# A nanobody interface with ribosomal protein bS6

The target is small ribosomal subunit protein bS6 from a Chloroflexota bacterium: MRDYELVLLVSPQVADEDVPGVMAKVTEYVADRGGEVGKVNPWGRRRLAYHIDDFEEATYVQANFKLDPEHTKQLVANLEISEDVIRHLLVKIDS

The starting binder is a nanobody of 113 residues: EVQLVESGGGVVQPGGSLRLSCVASRIISSLEFMAWYRQTPGNQRDWLATILLDGFAGYADSVKGRFTVSRDNAKNTVYLQMNSLRPEDTALYYCRDLEGGYWGQGTLVTVSS

Predicted starting complex, target first:
């Protein structure tokens, strides 16, 4: 198990009340793989300094969790195909 | 690789304030995501705040309203303004370039009466 930080930029087409559901897919994946879900910290909507895929804003969410590194490749693949996630940044927090 | 140097730590009384600085050099990445963490002995590093290149920032609940992260991109410097400090804020404070994965050496903050 290693510690990870994830920053997600969620599509502005996702209503604010539905953003927790987008994060639930991540946290459920982590829990299902024997990981440990930490804190989920929504940052709110923000106009982007430059557009991503024609979006002018995004909702930022930060989370941390513990996960076996062997499961991170599939997590990233899931995020890359999600229509609700316009950008992600997964980083390892080394000890 | 980027080099990060934290400074500004010290000893302060409860309720006091400190401002930490993190200067980046040897920059080979965008520095788009810069973050602050802290660590007490025997514990893992705790995330405190992340700031984006344009100044947008998010905070951990434990410091929200008391800590403010900011940056001066002309100086490649990120700041952490810490107000209303408590004894539990005593820790070694680190900045990090998230995309590059690099850490600074840390700066010690001690809050005691």
């Amino acid at each position: 198990m290693r510690d990870y930080e994830l920053v997600l930029l969620v599509s502005p087409q996702v209503a604010d009340e539905d953003v927790p559901g987008v994060m639930a897919k991540v946290t459920e994946y982590v829990a299902d793989r024997g990981g440990e879900v930490g804190k989920v910290n929504p940052w709110g909507r923000r106009r982007l300094a430059y557009h991503i895929d024609d979006f002018e804003e995004a909702t930022y969410v930060q989370a941390n969790f513990k996960l076996d590194p062997e499961h991170t490749k599939q997590l990233v693949a899931n995020l890359e195909i999600s229509e609700d996630v316009i950008r992600h940044l997964l980083v390892k927090i080394d000890s | 690789e980027v080099q990060l140097v934290e400074s500004g730590g010290g000893v302060v009384q409860p309720g006091g304030s400190l401002r930490l600085s993190c200067v980046a050099s040897r920059i080979i990445s965008s520095l788009e995501f810069m973050a602050w963490y802290r660590q007490t002995p025997g514990n893992q590093r705790d995330w405190l705040a992340t700031i984006l290149l344009d100044g947008f920032a998010g905070y951990a609940d434990s410091v929200k309203g008391r800590f403010t992260v900011s940056r001066d991109n002309a100086k490649n410097t990120v700041y952490l303004q810490m107000n209303s400090l408590r004894p539990e804020d005593t820790a070694l404070y680190y900045c990090r370039d998230l995309e590059g994965g690099y850490w600074g050496q840390g700066t010690l903050v001690t809050v005691s009466s």

The site lies across the target's β-strands, where W43, Y60 and L89 offer nonpolar surface among the charged E5, R46 and R87. The nanobody meets it with all three complementarity-determining regions (CDRs) and part of its framework. Numbering is sequential along each chain and follows no antibody scheme.

Every structure and outcome here is computed, and none comes from a binding measurement. Each mutant is made from, and compared with, the best design so far, called the baseline.

## CDR2 and the target's sheet

The first mutant is L52W+G58S. In CDR2, L52 rests against target Y60, and G58 just grazes target W43. Against the baseline, the pair is predicted to make a better binder, and both mutations are kept. The pose shifts: W52 spreads over target W43, R46 and Y60, while S58 lies against W43 and hydrogen-bonds to its backbone. Binder E32 loses its salt bridge to target R87. The broader ring or the new hydrogen bond could account for the gain.

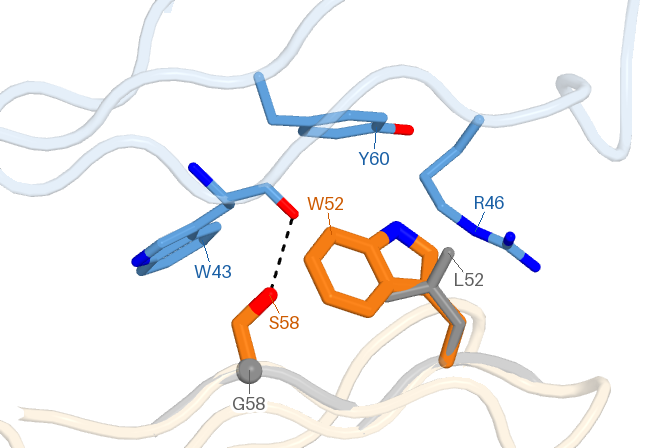
L52W+G58S near target W43, R46 and Y60, with the old binder laid onto the new pose (old side chains gray, new ones orange, target residues blue). Here and below, any dashes link polar atoms that lie close in one sampled model; a bond that most other predictions lack is treated as absent in the text.

T50W+S58Y replaces two small CDR2 residues that touch target W43, including the serine bonded to its backbone. Predicted binding is greatly reduced, and the baseline stands. No reliable pose emerges, perhaps because there is too little room for two more rings.

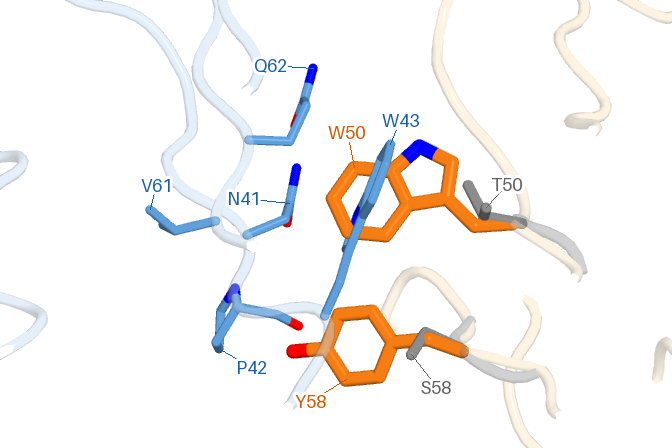
T50W+S58Y laid onto the earlier pose, with target N41, P42, W43, V61 and Q62.

D54F changes a CDR2 aspartate that forms a salt bridge with target R46. The mutant is expected to bind far less well than the baseline and is dropped. Its placement is uncertain, but a phenyl ring cannot supply the negative charge that pairs with arginine.

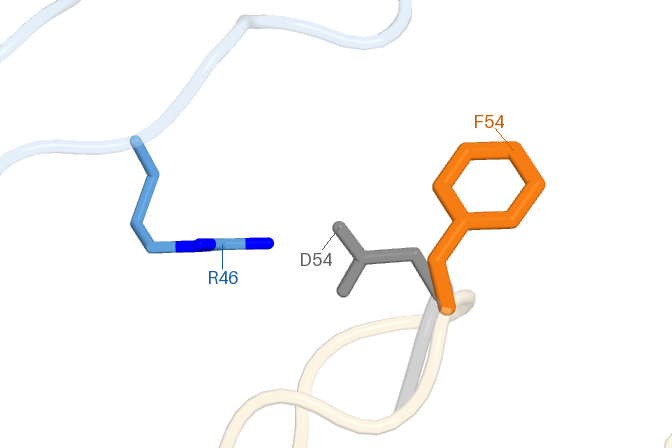
D54F laid onto the earlier pose, with target R46.

T50D+W52A alters the threonine against target W43 and the tryptophan spanning W43, R46 and Y60. Computed binding is far worse than that of the baseline, and no dependable pose results. A charge beside an aromatic surface and the loss of a large ring are both plausible causes.

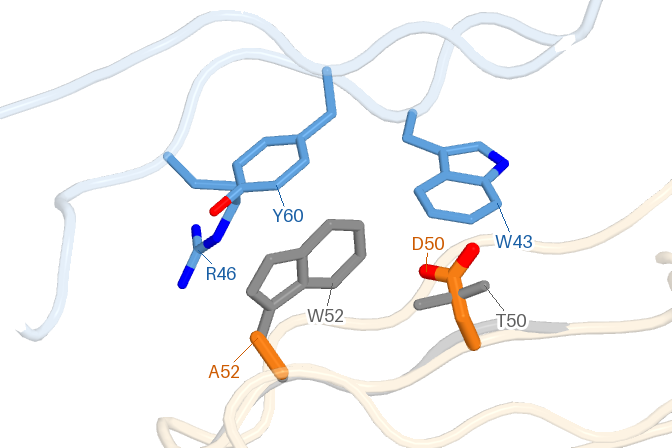
T50D+W52A laid onto the earlier pose, with target W43, R46 and Y60.

W52G removes the same tryptophan and leaves T50 alone. The predicted advantage goes to the baseline by a wide margin. The mutant cannot be placed reliably, which suggests that the ring's cover of target W43, R46 and Y60 matters, although glycine may also loosen the loop.

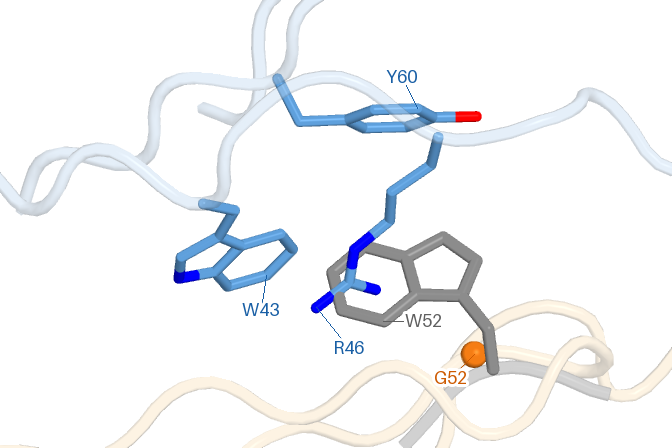
W52G with target W43, R46 and Y60.

## The aromatic patch and its charged neighbors

F33M+L98F changes CDR1 and CDR3 together. Binder F33 touches target W43, Y60 and L89, and binder L98 touches W43. The nanobody ends up binding better in the prediction, and this mutant becomes the baseline. M33 keeps W43 and Y60, while F98 reaches target E5, V7, W43 and L89. Binder R96 loses contact with target V91. A ring may cover the sheet better from position 98, but neither mutation is tested alone.

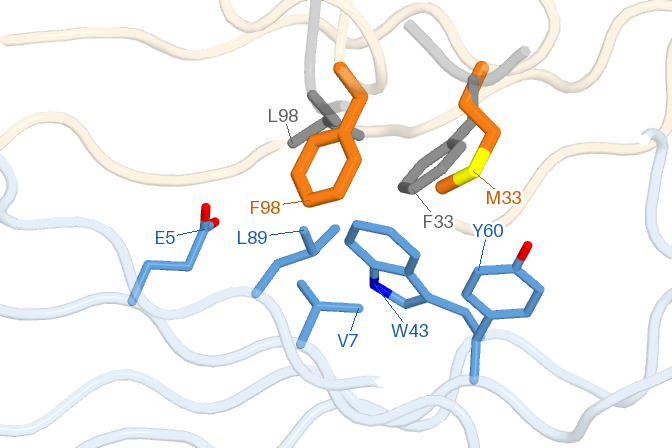
F33M+L98F with target E5, V7, W43, Y60 and L89.

T50F+D54Q replaces the threonine on target W43 and the aspartate paired with target R46. It is predicted to leave a much poorer binder and is discarded. With no trustworthy pose, crowding at position 50 and loss of charge at 54 both remain possible explanations.

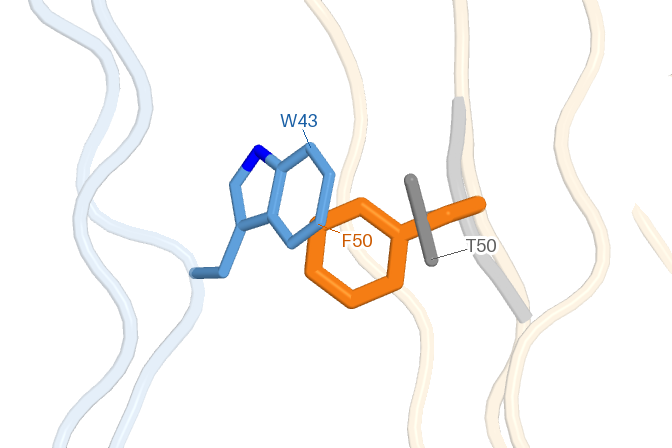
T50F laid onto the earlier pose, with target W43.

S58D+R96H changes the serine against target W43 and a CDR3 arginine that forms a salt bridge with target E5. Modelled binding falls sharply, so the baseline stays. The pose is unresolved. Aspartate may suit the tryptophan's surroundings poorly, and the shorter, mostly neutral histidine is unlikely to preserve the bridge.

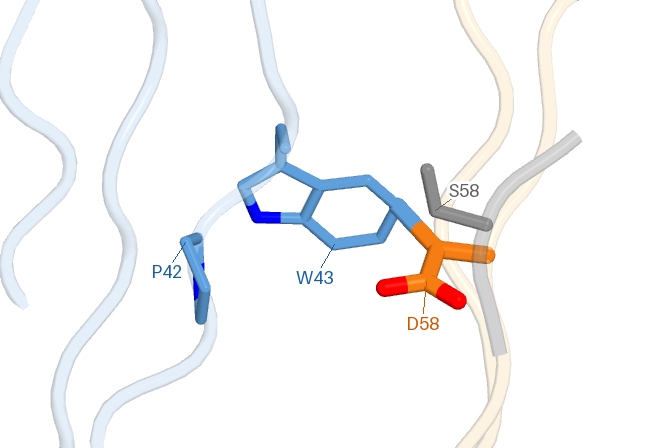
S58D with target P42 and W43.

D54G strips away the side chain that pairs with target R46. The mutant is expected to bind less well than the baseline and is not kept. G54 makes no lasting contact with the target. The lost salt bridge probably contributes to all the setbacks at this position, and the larger penalty for D54F may reflect an added cost of nonpolar bulk.

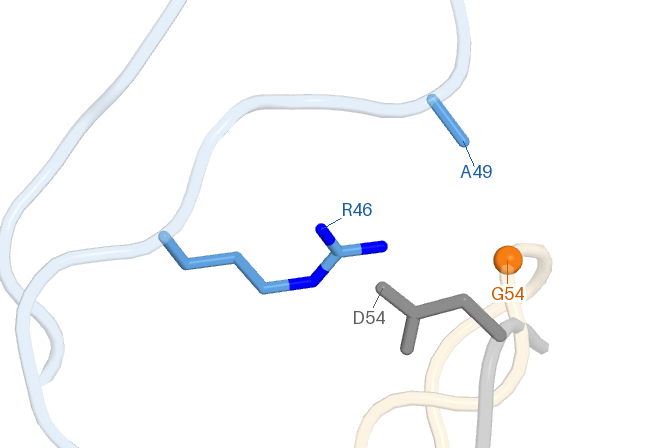
D54G with target R46 and A49.

T50D+F56L alters CDR2 residues that lie against target W43 and R46, respectively. Predicted binding is far worse than that of the baseline, and no convincing pose is found. Every mutant that replaces T50 fares badly, hinting that a small, neutral residue fits there, but each also carries a second mutation.

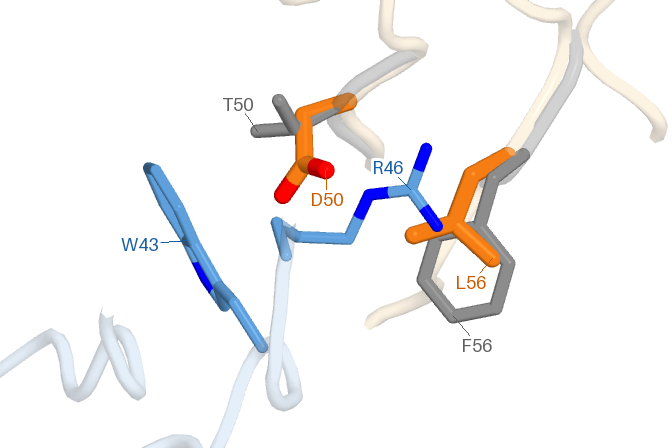
T50D+F56L laid onto the earlier pose, with target W43 and R46.

## The rim of the interface

E32W replaces a CDR1 glutamate that now only brushes A49, in a target loop. The computed advantage goes to the mutant, which becomes the baseline. W32 settles against target L48 and A49, and binder S58 gains a hydrogen bond to the backbone of target P42. These nonpolar loop residues probably suit an indole ring better than a carboxylate.

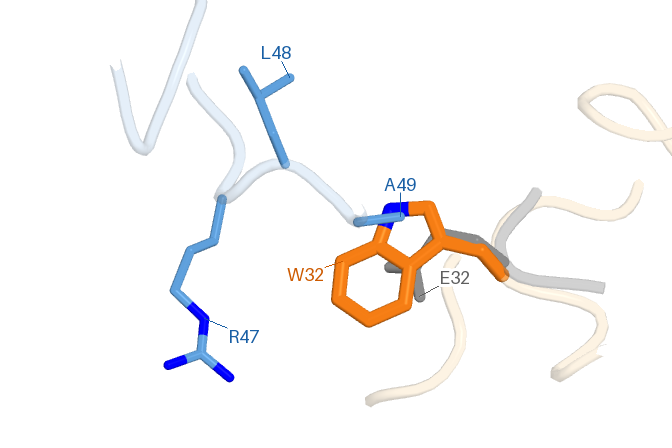
E32W with target R47, L48 and A49.

L53Y changes a CDR2 residue that has no persistent contact with the target. The nanobody is predicted to end up binding better, and the mutation is carried forward. Y53 makes no steady contact either. Framework Q44 gains contact with target I93, while binder F98 loses target V7 and L89, and binder E99 loses its salt bridge to target R87. These contacts do not explain the gain.

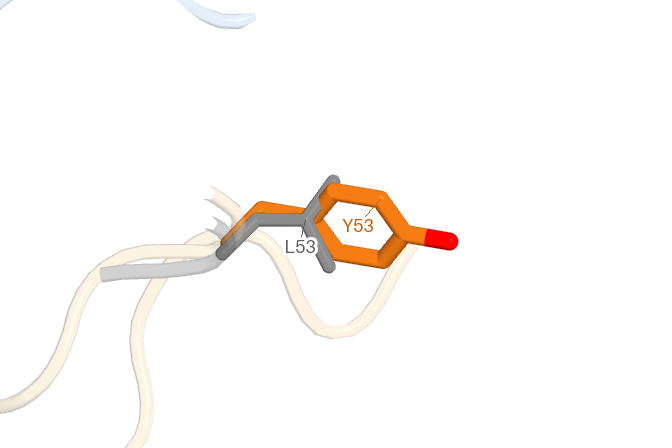
L53Y, with no target residue close enough to be drawn.

## Around target W43 and R46

S58R puts a long, positive side chain in place of the serine against target W43. The result is predicted to be a much poorer binder, and serine stays. R58 still touches W43, so contacts alone give no reason. Its bulk, or repulsion from target R46, may be responsible.

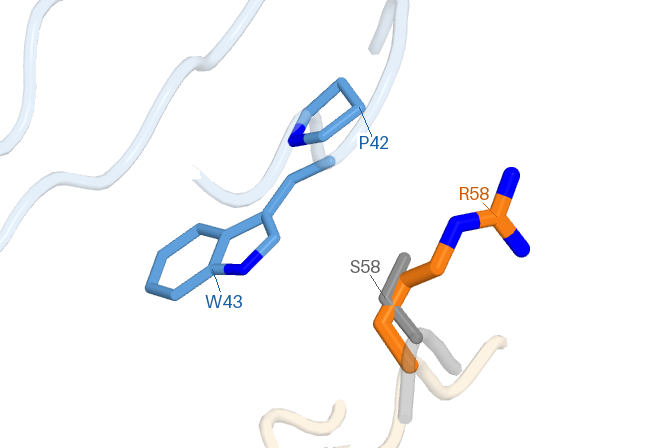
S58R with target P42 and W43.

S58D, now on its own, places a negative charge at the same contact with target W43. Computed binding is greatly reduced, and the baseline holds. The mutant has no reliable pose. Since both charges fare badly, as does the earlier pair containing tyrosine, the position appears to favor a small, neutral side chain.

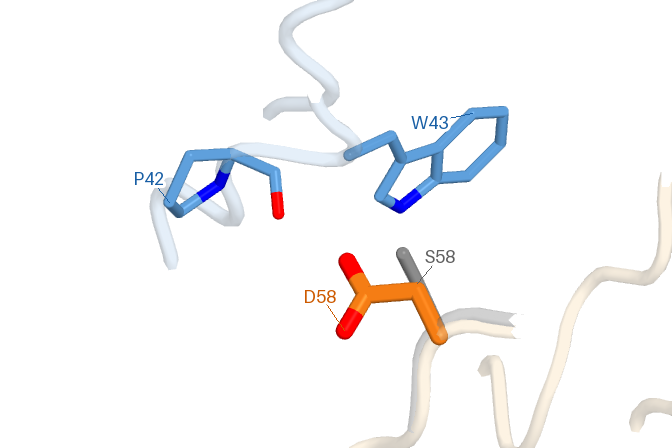
S58D laid onto the earlier pose, with target P42 and W43.

F98Y adds a hydroxyl to the CDR3 ring that rests on target W43. The mutant is expected to bind far less well than the baseline and is set aside. Y98 still meets W43, and binder Q44 loses target I93, a small change for so large an effect. One possibility is that the hydroxyl is partly buried without a hydrogen-bond partner.

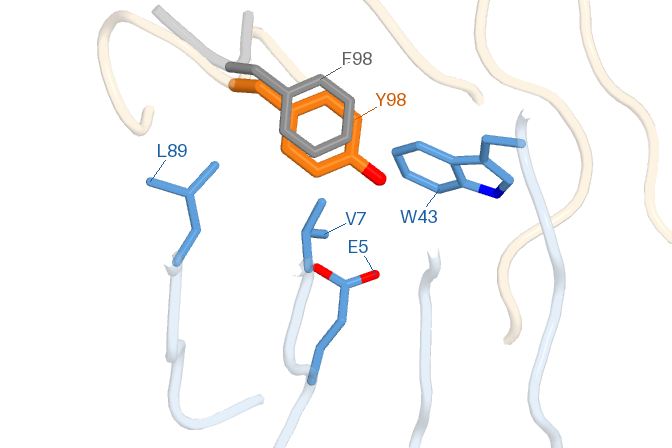
F98Y with target E5, V7, W43 and L89.

F56M exchanges the CDR2 ring lying against target R46 for a flexible chain. Predicted binding is better than that of the baseline, and the mutation is kept. M56 stays against R46, which gains hydrogen bonds from binder S58 and the backbone of binder A57. Binder D54 loses its salt bridge to R46, and binder Q44 leaves target I93. Methionine may give the arginine room to take new partners.

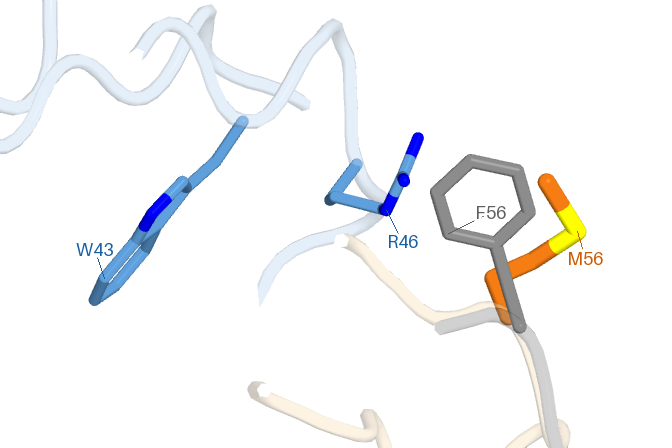
F56M with target W43 and R46.

## The whole interface

The best design carries E32W+F33M+L52W+L53Y+F56M+G58S+L98F. Its interface is modelled with confidence, and it is predicted to bind far better than the starting nanobody.

Its sequence is: EVQLVESGGGVVQPGGSLRLSCVASRIISSLWMMAWYRQTPGNQRDWLATIWYDGMASYADSVKGRFTVSRDNAKNTVYLQMNSLRPEDTALYYCRDFEGGYWGQGTLVTVSS

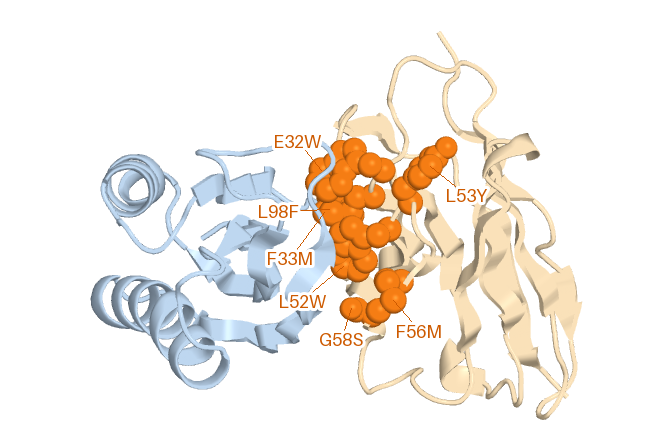
The final complex, with the target pale blue, the binder pale orange and side chains that differ from the start as orange spheres.

The predictions favor a binder that surrounds target W43 and covers nearby Y60. Tryptophan at binder position 52 and phenylalanine at 98 supply broad nonpolar faces, joined by M33 and framework W47, while the small, neutral T50 and S58 fit alongside. At the rim, tryptophan at 32 suits the target loop around A49, and tyrosine at 53 is favored for no evident reason.

The target's charged residues are met by polar partners. Target E5 pairs with binder Y37 and R96. Target R46 takes either a salt bridge from D54 or, with methionine at 56, hydrogen bonds from S58 and the A57 backbone. The predictions disfavor removing the ring at 52, placing a charge at 58, adding a hydroxyl at 98, and replacing D54 while it pairs with R46. Bulk or charge at 50 also looks unfavorable, though that evidence comes only from double mutants.